Researcher: The target is a glyoxalase-like domain protein from Planctomycetaceae, and the site is a stretch of beta sheet with its neighbouring loops.

Target sequence: MKMNPVGWFEISAKDLSRASRFYQSVFGFEMTSGRVNEYEMVFFPMDSQAPGAAGALIAGKGYEPTSTGTVVYFPVDDIPAALVKIEQAGGKTLFPKKSIGPHGFIAWFSDSEGNSIGLHSMK

Starting minibinder, 91 residues: GLIYEFEYENDDIYVEIYIYEVGDGYRVQIYVRRKDGSILAYANFYLDRGEKSAEVELRFRYRNKKGRRVAYLRITINFEDGITVDVRIRR

Predicted complex (target, then binder):
Amino acid sequence: MKMNPVGWFEISAKDLSRASRFYQSVFGFEMTSGRVNEYEMVFFPMDSQAPGAAGALIAGKGYEPTSTGTVVYFPVDDIPAALVKIEQAGGKTLFPKKSIGPHGFIAWFSDSEGNSIGLHSMK
Amino acid sequence: GLIYEFEYENDDIYVEIYIYEVGDGYRVQIYVRRKDGSILAYANFYLDRGEKSAEVELRFRYRNKKGRRVAYLRITINFEDGITVDVRIRR
């Protein structure tokens, strides 16, 4: 099976419970809390027939939230509505909905941990 | 590649575990499925070859005929003398 370059993503959290609540509140995900030996993780939902990669929130030594570096984009139907939920959940809009031409629209937000995260929509 | 598969089921769920050799370690995938096959919970993590075992605890919500439930899934994977997997579920 042919895959795009990214097969798995991880988002660092300082407070895993807070981060889990943030992503559950904003996106409505049913998350799975986990511990693997000494590492704590929270797994995003997975659908093997859906495009894109699944991933996790992870906390522990070496997993520091950052406002710079790689940006993961979450698809949504309605960027303004998502940004309202983000603000209500303790995140911040970094820049609001803007067009990127034929590829749709994007926005950036800061999550509860201080990571910079993207949103993408076609409308 | 894939070196181990494990399956478990009870009245409510299926649990599937896949273990791959990747570089100098292992990639472990755990699928928890409803009886209709849809994925209820998913875990994916890497273990260094030096790890002789992994203790994995997962907590997730599901629904059965008695209503909404929370499951606690404990998985012990031992690599020392071949691969063995033990799965315990508490509700």

How do they meet?

Modeller: Every structure and outcome here is a computed prediction, with no binding measured. Binder strand 5 pairs with the target, E55, E57 and R59 making backbone hydrogen bonds to target N37, R35 and S33. Side chains from binder strands 4 and 5 and a loop rest against target W8, T32, V36, F43, M46 and A54.

Researcher: What does the binder variant A43I+N44F do?

Modeller: It is predicted to improve binding and becomes the working design. These strand 4 positions keep their partners, target F43 and W8 respectively, but offer more nonpolar surface, which probably suits those rings. Neither edit can be credited alone. Binder E55 also gains a salt bridge to target R35.

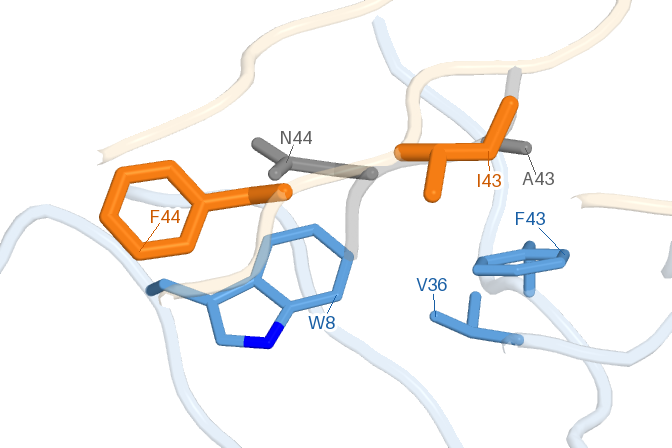
A43I+N44F near target W8, V36 and F43, with old side chains gray, new ones orange and target residues blue. Dashes in these pictures mark polar contacts in a single prediction; some don't hold up in repeat predictions, and the text doesn't count them.

Researcher: And L40G+I43T?

Modeller: That ranks lower than the working design. Binder position 40 keeps its backbone hydrogen bond to target T32, and threonine still meets target F43. However, it brings a hydroxyl to a nonpolar patch, while glycine may loosen strand 4.

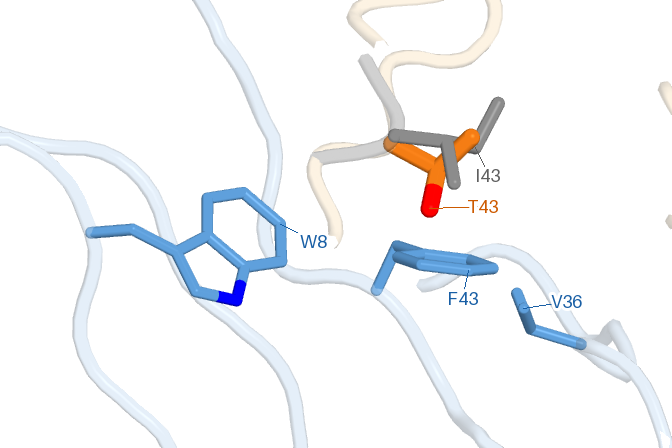
I43T beside target W8, V36 and F43.

Researcher: What about F45K+E55W?

Modeller: By the model, it is far less likely to bind. Lysine replaces an aromatic ring against target V36, a poor setting for a charge. Tryptophan keeps the backbone bonds to target N37 and lies against target R35, but cannot form the salt bridge. Either edit could be responsible.

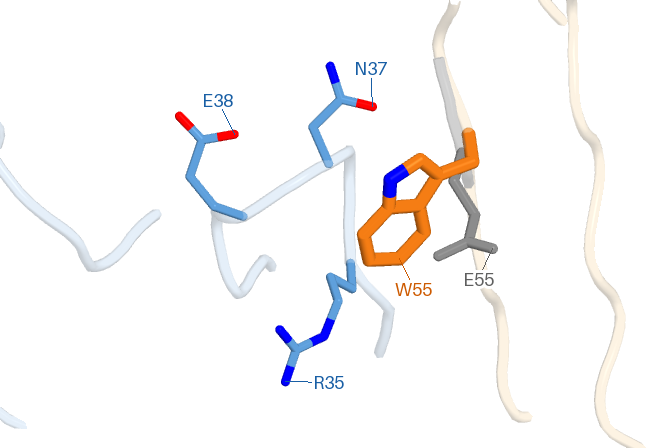
E55W with target R35, N37 and E38.

Researcher: How does G25L+R33K+A41V fare?

Modeller: It ranks about level, so the working design stays. Binder V41 reaches target F43 as well as T32, but a salt bridge to target E30 and a backbone bond to target T32 disappear, perhaps offsetting that. On binder strand 3, position 25 stays off the interface and 33 loses a faint contact with target S48.

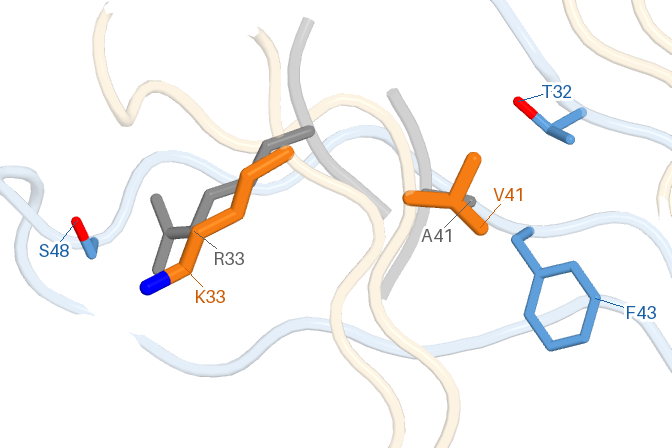
A41V+R33K near target T32, F43 and S48.

Researcher: What happens with Y42I+E51H?

Modeller: It is predicted to impair binding severely. Binder Y42 spans target W8, M46 and A54, whereas isoleucine no longer reaches W8. Binder loop position 51 only grazes target N37 either way, so the missing ring is the likelier cause.

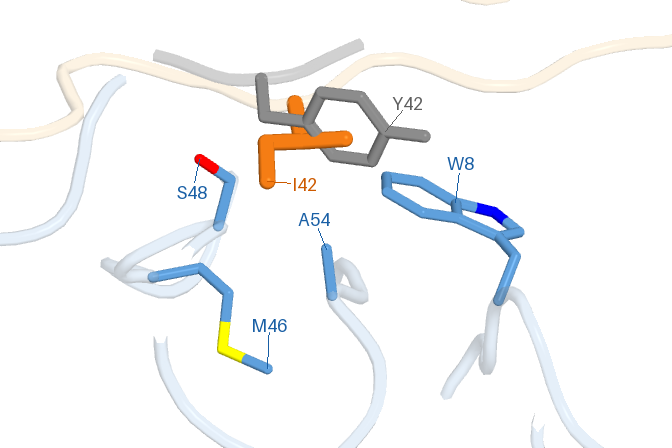
Y42I among target W8, M46, S48 and A54.

Researcher: And I39V+A41V+I43V?

Modeller: This is superior by the score and becomes the working design. Binder V39 keeps the loop's contact with target M46, V43 stays against target F43, and V41 now touches that ring too. Since A41V brings no net gain in the earlier variant, it may fit better alongside smaller side chains, though nothing isolates that effect.

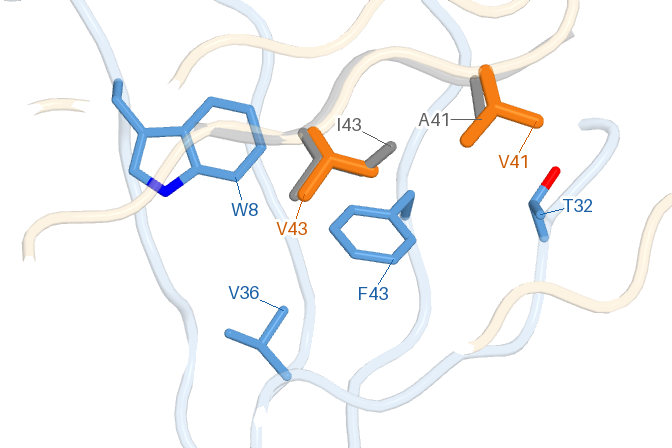
I43V+A41V with target W8, T32, V36 and F43.

Researcher: What does E57H+L58E do?

Modeller: It ranks far lower, and the model cannot place the binder reliably. In the working design, E57 forms a salt bridge with target R35 and L58 leans on target F43. The edits remove the acid from the arginine and put one beside the ring, plausibly spoiling both interactions.

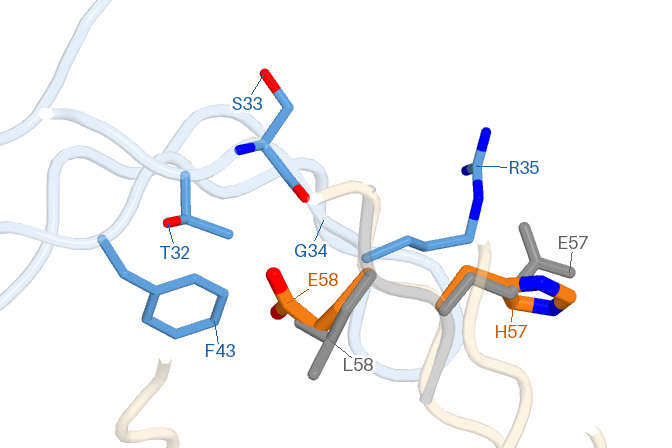
E57H+L58E laid onto the working design's pose, by target T32, S33, G34, R35 and F43.

Researcher: How about R27E+A54S+D86T?

Modeller: It is markedly inferior by the score. Binder S54 turns a glancing contact with target N37 into a hydrogen bond, yet binder V41 loses target F43. Binder positions 27 and 86, on strands 3 and 7, make no lasting target contact. The contacts don't explain so large a drop.

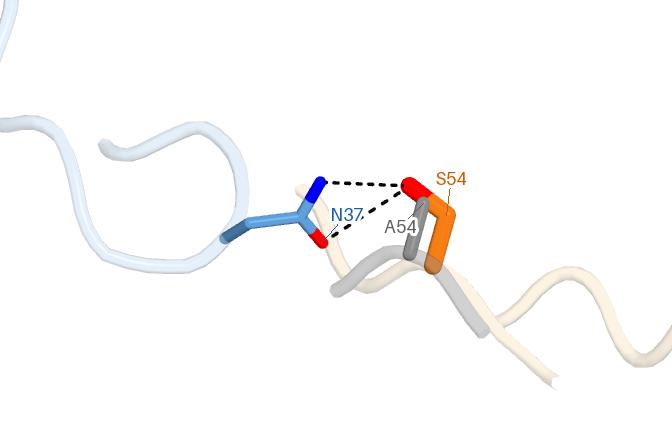
A54S beside target N37.

Researcher: And R59E+D86T?

Modeller: Predicted binding is essentially unchanged, and neither edit is kept. Binder position 59 holds target S33 through its backbone, which probably explains why it tolerates charge reversal. D86T remains off the interface and now looks an unlikely cause of the previous drop.

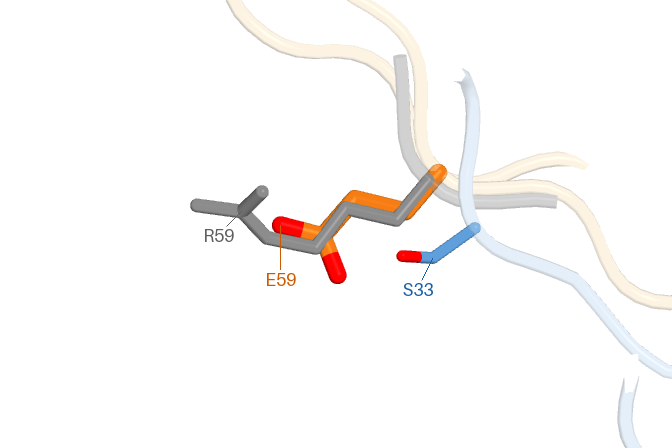
R59E beside target S33.

Researcher: What comes of Y42A+V43N+V56N?

Modeller: The model finds it much less likely to bind and settles on no dependable arrangement. Alanine removes the ring that spans target W8, M46 and A54, while polar asparagines replace the valines against target F43 and V36. Together they presumably strip away too much hydrophobic surface.

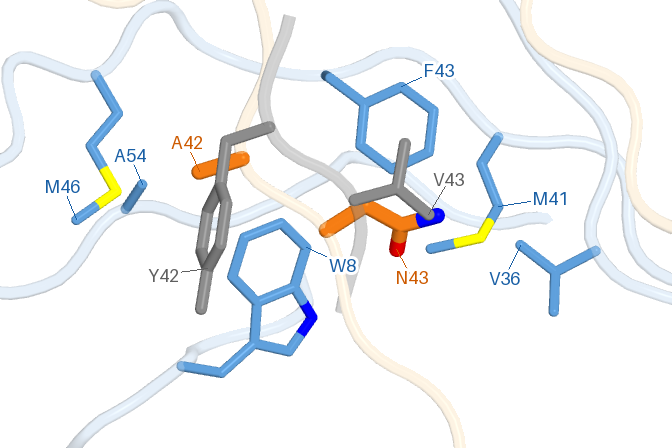
Y42A+V43N with target W8, V36, M41, F43, M46 and A54.

Researcher: What about A54S+I89A?

Modeller: It ranks lower. Serine again hydrogen-bonds to target N37, with no net benefit. Binder position 89, on strand 7, has no stable target contact before or after, so any cost there may come through the binder's own fold.

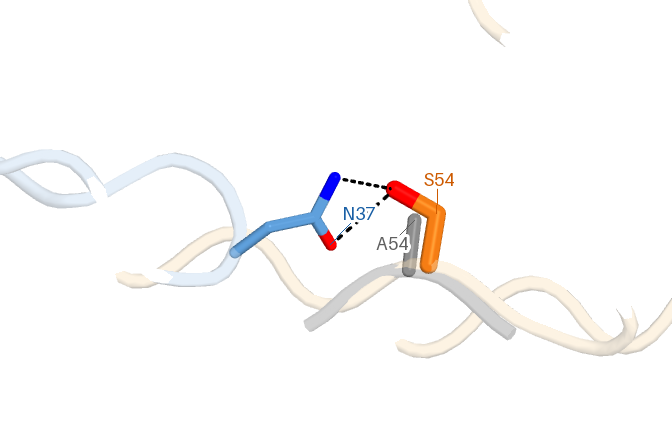
A54S next to target N37.

Researcher: What happens with V39W+F45V+E57M?

Modeller: It is far less likely to bind, by the model, and its placement is too uncertain to read new contacts from. Tryptophan may crowd the binder loop against target M46, valine offers target V36 less surface than the ring it replaces, and methionine cannot form the salt bridge to target R35. Any of these could contribute.

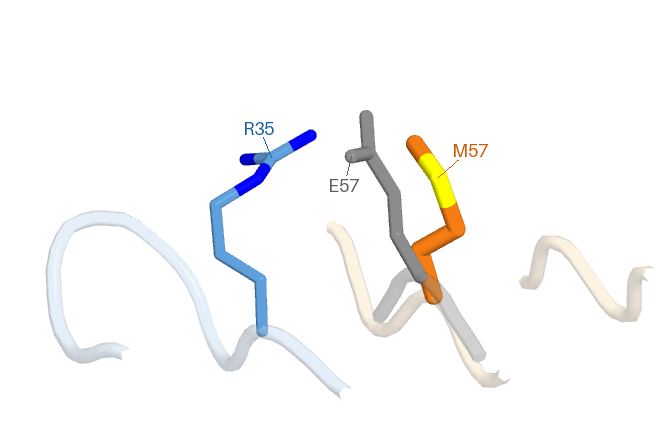
E57M beside target R35.

Researcher: And V43L+S53H+A54G?

Modeller: This variant is inferior by the score. Leucine still meets target F43, but binder V41 no longer does, suggesting a less snug fit. On strand 5, binder H53 gains a backbone hydrogen bond to target N37, while glycine, like alanine, only brushes that residue and may make the strand too flexible.

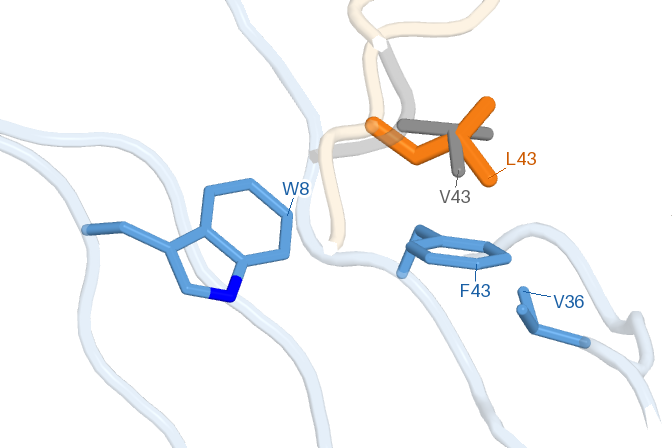
V43L near target W8, V36 and F43.

Researcher: How does Y31R+V56A+R59Q do?

Modeller: It is predicted to impair binding greatly. Binder Q59 keeps the backbone bond to target S33, A56 offers target V36 less surface, and position 31 loses its light touch on target M46. Packing shifts elsewhere: despite some new contacts, binder V39, V41 and Y42 lose target M46, F43 and W8 respectively. Given the earlier tolerance at 59, the other two edits are the stronger suspects.

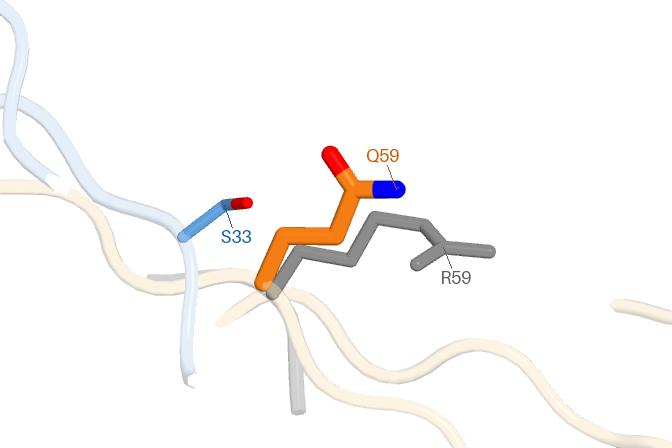
R59Q beside target S33.

Researcher: What does R34D+G82P change?

Modeller: The ranking hardly moves, and the working design stays. Binder position 34, on strand 3, and position 82, in a loop, have no persistent target contact in either form, which fits that result.

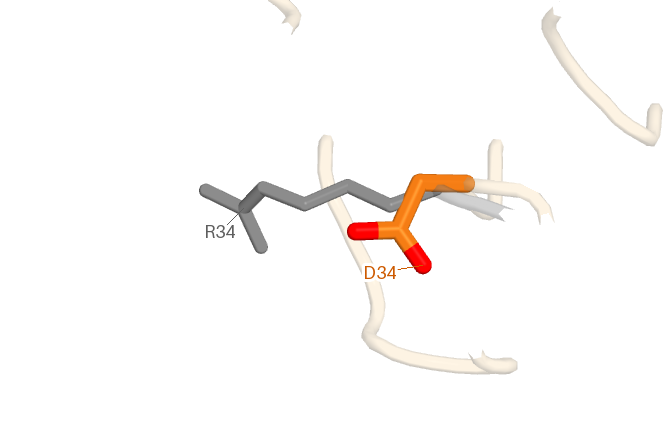
R34D, with no target residue near enough to be drawn.

Researcher: And V43M+A54N?

Modeller: It ranks far lower. Methionine keeps contact with target F43, but binder V41 loses it, as in the leucine variant. Asparagine both touches and hydrogen-bonds to target N37, where alanine scarcely reaches. Either longer side chain might disturb how the binder sits.

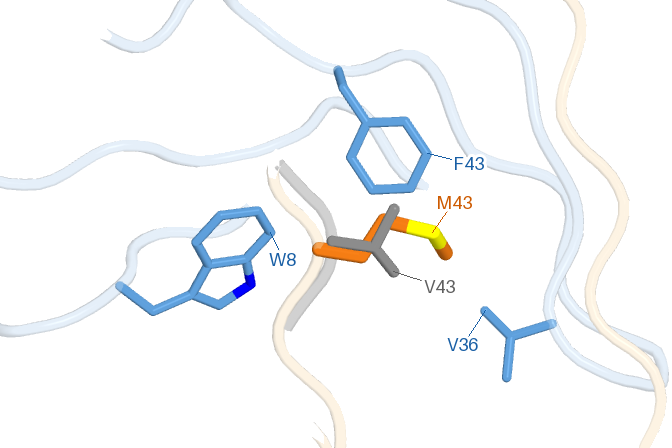
V43M with target W8, V36 and F43.

Researcher: What about A54S+E55Q+E57D?

Modeller: Binding becomes much less likely, by the model. The backbone bonds to target R35 and N37 survive, but the shorter aspartate loses glutamate's salt bridge and packing with R35, so reach may matter as well as charge. Serine only skims target N37 here. Binder V39, V41 and Y42 also lose target M46, F43 and W8, and no single edit can be blamed.

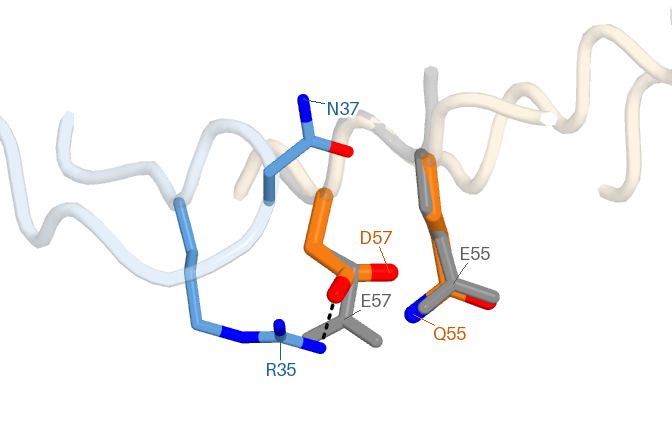
E55Q+E57D beside target R35 and N37.

Researcher: Which design is best overall?

Modeller: The working design, carrying I39V+A41V+A43V+N44F relative to the start. It ranks far higher than the starting design, and its interface is predicted with confidence.

Final sequence: GLIYEFEYENDDIYVEIYIYEVGDGYRVQIYVRRKDGSVLVYVFFYLDRGEKSAEVELRFRYRNKKGRRVAYLRITINFEDGITVDVRIRR

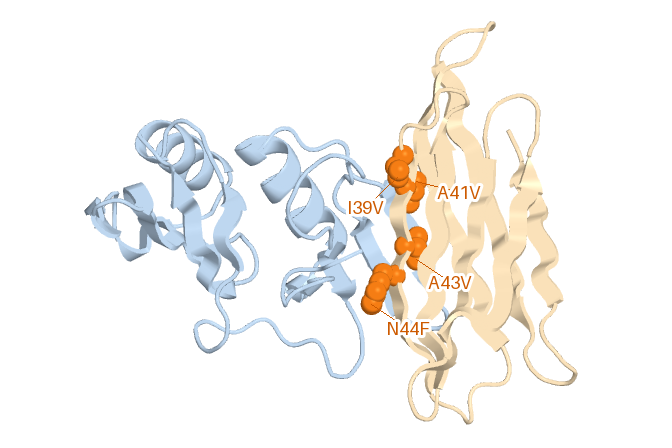
The whole final complex, target pale blue and binder pale orange, with side chains that differ from the start as orange spheres.

Researcher: So what does this target want from a binder?

Modeller: The predictions favor a paired strand beside a closely fitted hydrophobic face, though the edits come in groups, so individual preferences are inferred. On the binder, that means aromatics at 42 and 44 against target W8, valines at 41 and 43 and leucine at 58 around target F43, nonpolar F45 and V56 against target V36, and V39 on target M46. Binder positions 55, 57 and 59 supply the backbone pairing, with glutamate favored at 55 and 57 and more freedom at 59.

They disfavor polar or charged residues on the hydrophobic face, losing the ring at binder position 42, and longer side chains such as leucine or methionine at 43. Every variant that replaces binder A54 also ranks lower, even when it adds a hydrogen bond to target N37.